Fitting a nanobody to a charged face of ribosomal protein S4

A surface that mixes acidic and basic side chains poses an awkward problem: a charge that suits one residue may repel its neighbor, and polar groups stripped of water need new partners. The site on 30S ribosomal protein S4 considered here was such a surface, built from helices and loops, with nonpolar residues scattered among the charges.

Target sequence: MKRKHKTYSRPKRPFDKTRIEEEGRIKEEFGLKNKKEIWKADARIKEIRGKAKKLISAKESDKEAFFGRLKKVGFNVNSIGDVLSLDKRDYLRRRLQTVLVDKKMATTTKSARQLITHKKVLINGNSINAPSYIVPVEFENKISLKPHKVKTKVAKAEVAGSEE

Starting nanobody sequence: QVQLVESGGGLVQAGGSLRLSCAASGFTFLIASMAWFRRAPGKEREFVAAIISSGGRTFYTDSVKGRFTISRDHAKNTVSLQMNSLRPEDTAVYYCAASRNFNLSRDPEDYDYWGQGTRVTVSA

This is the structural model for those sequences.
């Protein structure tokens, strides 16, 4: 079975003190599991910026289509220059984990991650269990939490021998 | 919703300095750019400075270039305006504004969210 394509690169300068300190701050700020989540965001931003550079001389309709795709994921850009200003923090702010805390549906990034991984979060009615899920504009107002289990005698999920 | 709260206004002598802060809360993932506008008594709001949320690109009106610096503090989720070499004509209520758009704009109609303002008075 083939492995999934790697979506990040390790830093070229592993001992850059300034970068290491910045990554530590970002990891804490967004409640990330590890620094690989930062490197994935970096890789995604670099990919987006690379596509923008290839479009500098392109038809305006091709540029508008590209900007349209970025707008759907919440990057409201209107020029190549706007795209080149995107940064890893702009990407990380769109993570479901981050959005839950921002919407006050979770109090901390740690608790947000737990809610998501335990399938307590619904996006447009569907359970999403990836903290790294990038929330599209379409679903910004369609995020909900599964109800708490009520202390009732009729809860089916609590039948003996089939506990969650 | 996004809420913006300004602070740091006050009375200062000409030539002095002030630092304004704007704290953003609620749905902050919607904010792609932030700006300062000001309104002198009897005048319309005018653009002062703007910044992309990532902090990489800034834009200033000509009358404040070299004197004012807009900056972003990601840890505190704030934007600041350091105002140096203040002049009496800088007297105004300063408003923080935020937009979902990554393009920087001088047009107040392009900003989706506004604070209530903080007063800055520069005496001769």
């Amino acid at each position: 079975m083939k492995r999934k394509h790697k979506t990040y690169s390790r830093p070229k300068r592993p001992f850059d003190k300034t970068r290491i300190e910045e990554e530590g701050r970002i990891k804490e700020e967004f409640g990330l599991k590890n620094k690989k989540e930062i490197w994935k965001a970096d890789a995604r931003i670099k990919e987006i910026r690379g596509k923008a550079k290839k479009l500098i001389s392109a038809k305006e309709s091709d540029k508008e289509a590209f900007f349209g795709r970025l707008k759907k994921v919440g990057f409201n850009v209107n020029s190549i220059g706007d795209v080149l200003s995107l940064d890893k923090r702009d990407y990380l702010r769109r993570r479901l984990q981050t959005v839950l805390v921002d919407k006050k549906m979770a109090t901390t990034t740690k608790s947000a991650r737990q809610l998501i991984t335990h399938k307590k979060v619904l996006i447009n009615g569907n359970s999403i269990n990836a903290p790294s899920y990038i929330v599209p504009v379409e679903f910004e107002n369609k995020i909900s939490l599964k109800p708490h289990k009520v202390k009732t005698k009729v809860a089916k999920a609590e039948v003996a021998g089939s506990e969650e | 919703q996004v809420q913006l709260v300004e602070s740091g206004g006050g009375l200062v002598q000409a030539g002095g300095s002030l630092r304004l802060s704007c704290a953003a809360s609620g749905f902050t993932f919607l904010i792609a750019s932030m700006a300062w506008f000001r309104r002198a008594p009897g005048k319309e709001r005018e653009f002062v400075a703007a910044i992309i949320s990532s902090g990489g690109r800034t834009f200033y009106t000509d009358s404040v270039k070299g004197r004012f610096t807009i900056s972003r503090d990601h840890a505190k989720n704030t934007v600041s305006l350091q105002m140096n070499s203040l002049r009496p004509e800088d007297t105004a209520v300063y408003y923080c504004a935020a937009s979902r758009n990554f393009n920087l704009s001088r047009d107040p109609e392009d900003y989706d969210y506004w604070g209530q303002g903080t007063r800055v008075t520069v005496s001769a």

All structures were computed, and each outcome reflects a model's rating of the interface rather than a measurement. Every trial modified the baseline, meaning the best design up to that point.

Trial 1 made G56R in CDR2 of the starting nanobody, which had no reliable pose from which to read the glycine's contacts. The substitution was predicted to be helpful and entered the baseline. The arginine lay against target S85 and D87, although near the like-charged target R49. The added contact probably outweighed any repulsion.

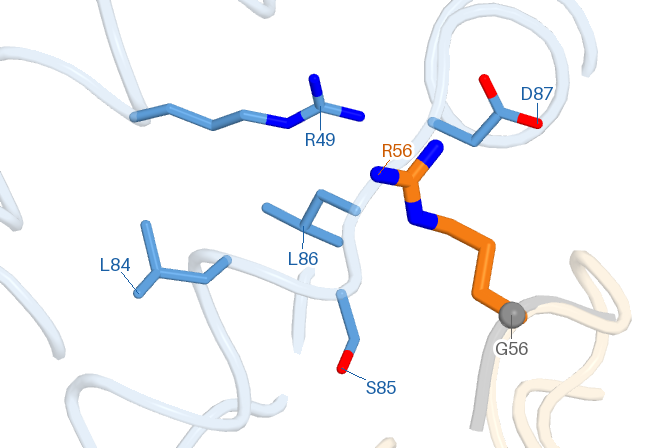
G56R is shown with target R49 and L84 through D87, with old side chains in these close-ups gray, new ones orange and target residues blue. Each close-up shows one of several predicted models, with close polar atoms joined by dashes; the text counts only contacts that most of the models share.

Trial 2 tested T28I in CDR1, where the threonine hydrogen-bonded to target D102 through both side chain and backbone. The variant was inferior by the score and could not be placed with confidence. Loss of the hydroxyl may have mattered in this background.

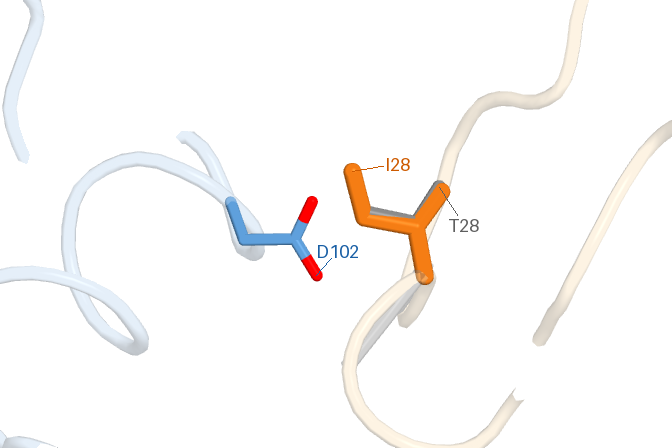
T28I is overlaid on the baseline pose beside target D102.

In trial 3, F29D replaced a CDR1 phenylalanine that rested against target R94, V99, D102, K103 and E140 and made a backbone hydrogen bond to D102. The predicted effect was strongly negative, and no dependable pose remained. A short, charged aspartate presumably could not cover the valine and the nonpolar stems of the charged residues as the ring had.

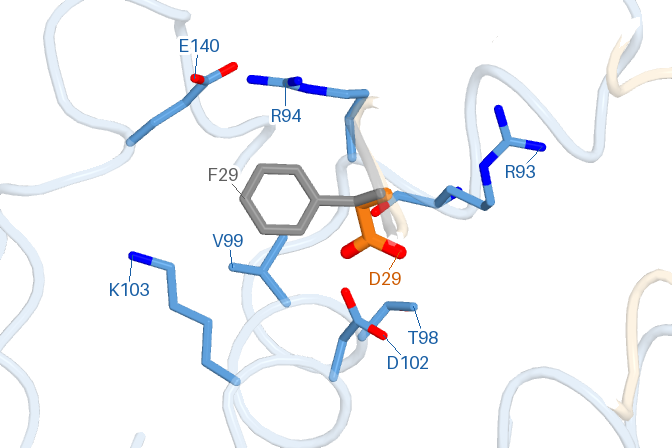
F29D is overlaid on the baseline pose among target R94, V99, D102, K103 and E140.

Trial 4 made F27D in CDR1, changing a phenylalanine that leaned on target K103. This was predicted to boost binding and was kept. The aspartate formed a salt bridge with that lysine, suggesting that charge pairing suited the spot better than a ring. Binder F29 also gained contact with target R93, while binder T28 lost its backbone bond to target D102.

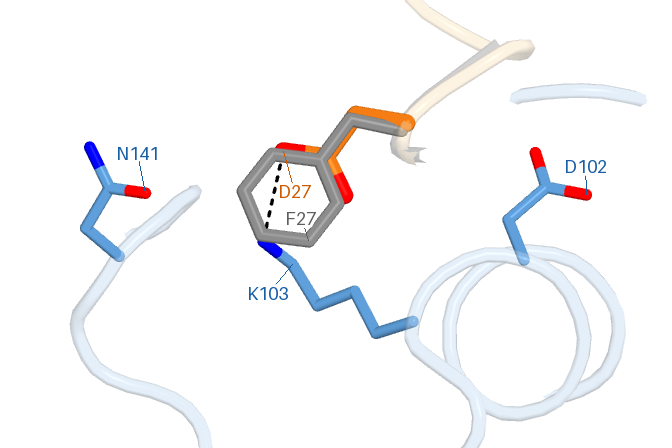
F27D is shown with target D102, K103 and N141.

Trial 5 introduced I31V at a CDR1 residue whose backbone hydrogen-bonded to target R93. The score was essentially unchanged, and the baseline retained isoleucine. Valine made the same bond, which apparently had no need of the extra carbon.

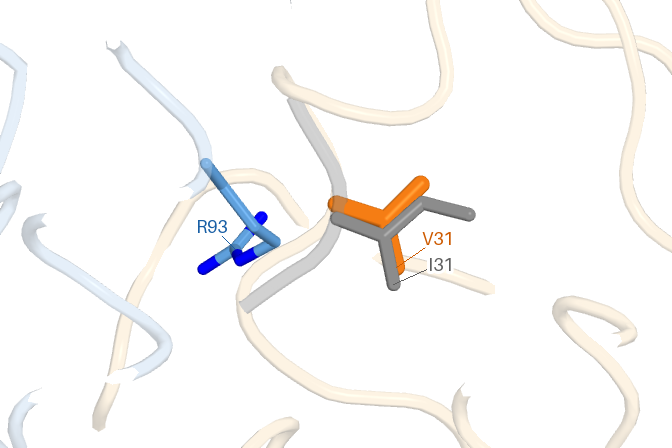
I31V is shown beside target R93.

In trial 6, F29G removed the binder ring lying against target R93, R94, V99, D102, K103 and E140. It was predicted to be very harmful, and the pose became uncertain. Since glycine adds no charge, the missing ring was the simplest explanation for both results at this position.

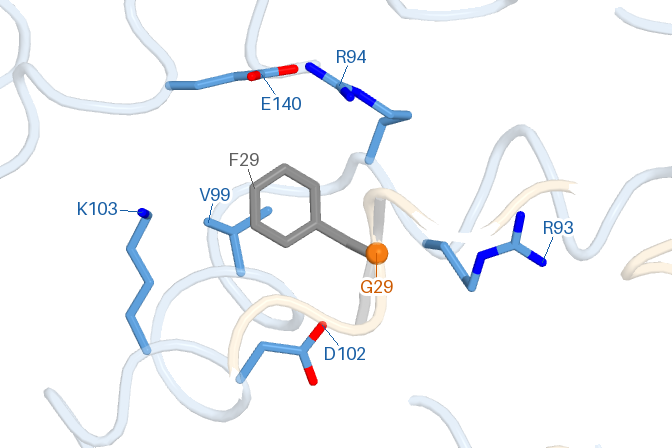
F29G is overlaid on the baseline pose among target R93, R94, V99, D102, K103 and E140.

Trial 7 combined D27F+I52S+N101V, one substitution in each CDR. Binder D27 had paired with target K103, while binder I52 and N101 only grazed target S85 and N76, respectively. The combination was far inferior by the score and gave no trustworthy pose. Losing the salt bridge plausibly contributed, but the three effects could not be separated.

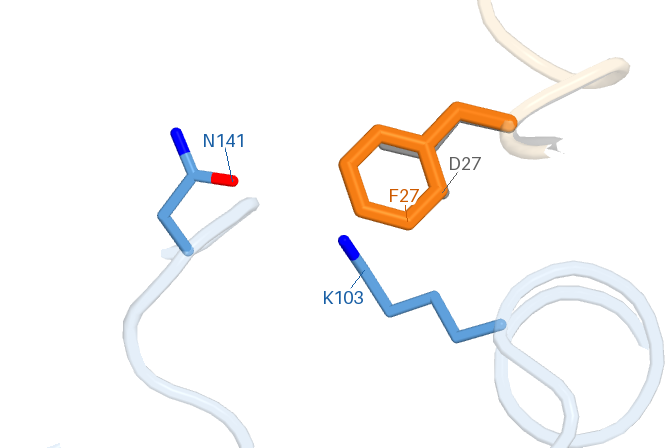
D27F is overlaid on the baseline pose near target K103 and N141.

Trial 8 made N101S in CDR3, where the asparagine brushed target N76. The predicted effect was positive, and serine joined the baseline. It hydrogen-bonded to target N78, so a marginal contact seemed to have been traded for a better-placed polar one. Binder R72 also no longer sat near the like-charged target R93.

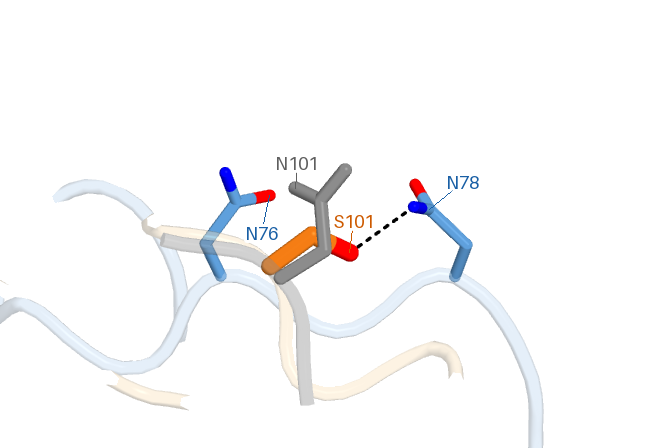
N101S is shown with target N76 and N78.

Trial 9 applied T28I+A32G+S101N across CDR1 and CDR3. The threonine and serine had hydrogen-bonded to target D102 and N78, respectively, and the alanine lightly touched target R93. Superior by the score, this variant became the baseline. Binder I28 pressed against target D102 and bonded to it through the backbone, the glycine had no lasting contact, and the asparagine again skimmed target N76. Among other shifts, binder S54 gained a hydrogen bond to the backbone of target S85, while binder I31 lost its bond to target R93. No single substitution could take the credit. Earlier comparisons had favored the threonine and serine individually, so context probably mattered.

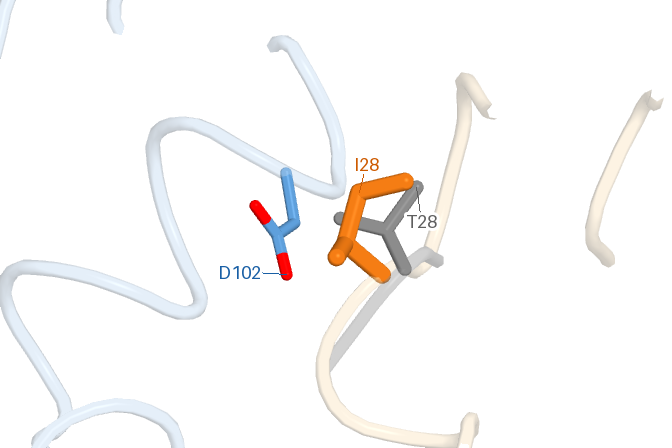
T28I is shown beside target D102.

In trial 10, F102M altered a CDR3 ring nestled against target F75, N76, L86 and D90, with a backbone-to-backbone hydrogen bond to N76. It was predicted to diminish binding greatly. Methionine kept those contacts and added target V77, so the local contacts did not explain the drop. A rigid, flat ring may have fitted better, and hydrogen bonds elsewhere were rearranged, including the loss of one between binder H74 and target R93.

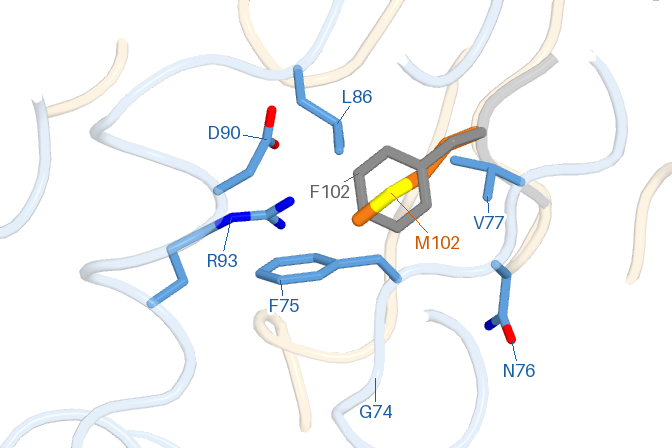
F102M is shown with target F75, N76, V77, L86 and D90.

Trial 11 tested S53Y in CDR2, where the serine hydrogen-bonded to target D90 and R93. The result was far inferior by the score. Tyrosine lay against target R93 but made neither bond, and new CDR1 backbone bonds to that arginine did not compensate. The position probably required a hydroxyl held close to the backbone.

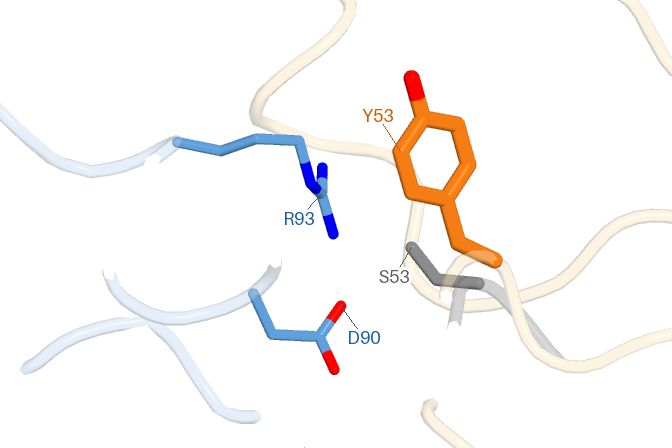
S53Y is shown with target D90 and R93.

Trial 12 made N101V alone, at the CDR3 asparagine that just reached target N76. This was predicted to be harmful. Valine made fuller contact with that residue, but binder R57 no longer rested on target S85. A branched, nonpolar side chain may have been a poor match for these polar surroundings.

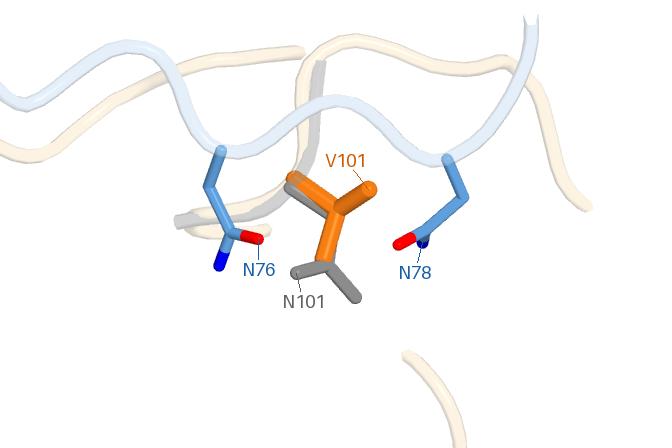
N101V is shown with target N76 and N78.

In trial 13, N103Y replaced a CDR3 asparagine in faint contact with target N78 and D82. The predicted effect was strongly negative, and the nanobody could not be positioned reliably. There may have been too little room for a ring.

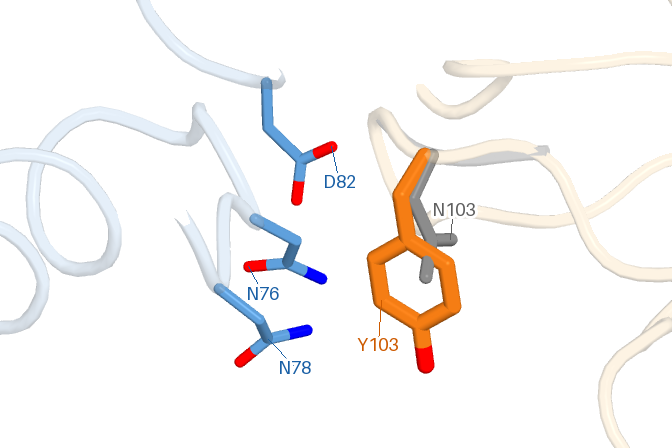
N103Y is overlaid on the baseline pose near target N76, N78 and D82.

Trial 14 tried N103K at the same asparagine beside target N78 and D82. It was predicted to diminish binding. Lysine only grazed target D82, and binder R57 lost its salt bridge to that aspartate. The longer, positive side chain perhaps disturbed an existing pair without forming its own.

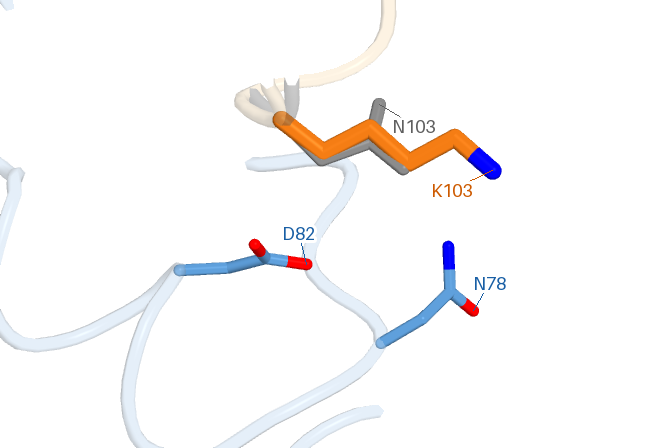
N103K is shown with target N78 and D82.

Trial 15 made I28R in CDR1, where isoleucine touched target D102 and bonded to it through the backbone. The substitution was predicted to boost binding and was carried forward. Arginine preserved both interactions, added a salt bridge to target D102 and lay along target R93. The new charge pair likely outweighed binder F29's loss of contact with that aspartate.

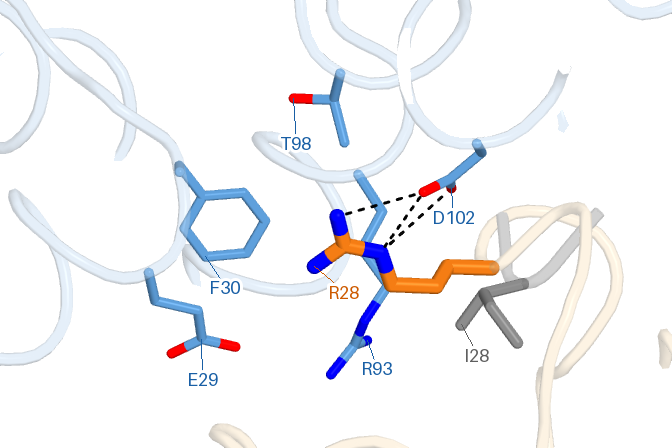
I28R is shown with target E29, F30, R93, T98 and D102.

The best design overall was that of trial 15, which differed from the start by F27D+T28R+A32G+G56R. It was far superior to the start by the score, and its interface was confidently predicted.

Final nanobody sequence: QVQLVESGGGLVQAGGSLRLSCAASGDRFLIGSMAWFRRAPGKEREFVAAIISSGRRTFYTDSVKGRFTISRDHAKNTVSLQMNSLRPEDTAVYYCAASRNFNLSRDPEDYDYWGQGTRVTVSA

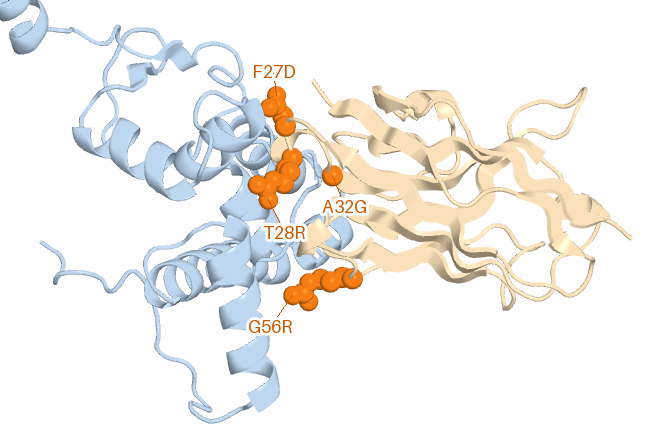
The whole final complex is shown with the target pale blue, the binder pale orange and the side chains that differ from the start as orange spheres.

For this target, the predictions favored two aromatic anchors: binder F29 against target R94, V99, K103 and E140, and binder F102 against target F75, N76, L86 and D90. Around them they favored locally matched charges, with binder D27 facing target K103 and binder R28 facing target D102. Binder R57 and R100 also paired with target D82 and E140, respectively, though neither was varied. Arginine was preferred to glycine at binder position 56, a small hydroxyl suited position 53, and compact polar side chains suited positions 101 and 103. The changes to avoid, by these predictions, were removing either anchor ring, adding bulk at binder positions 53 or 103, and placing a nonpolar side chain such as valine at 101.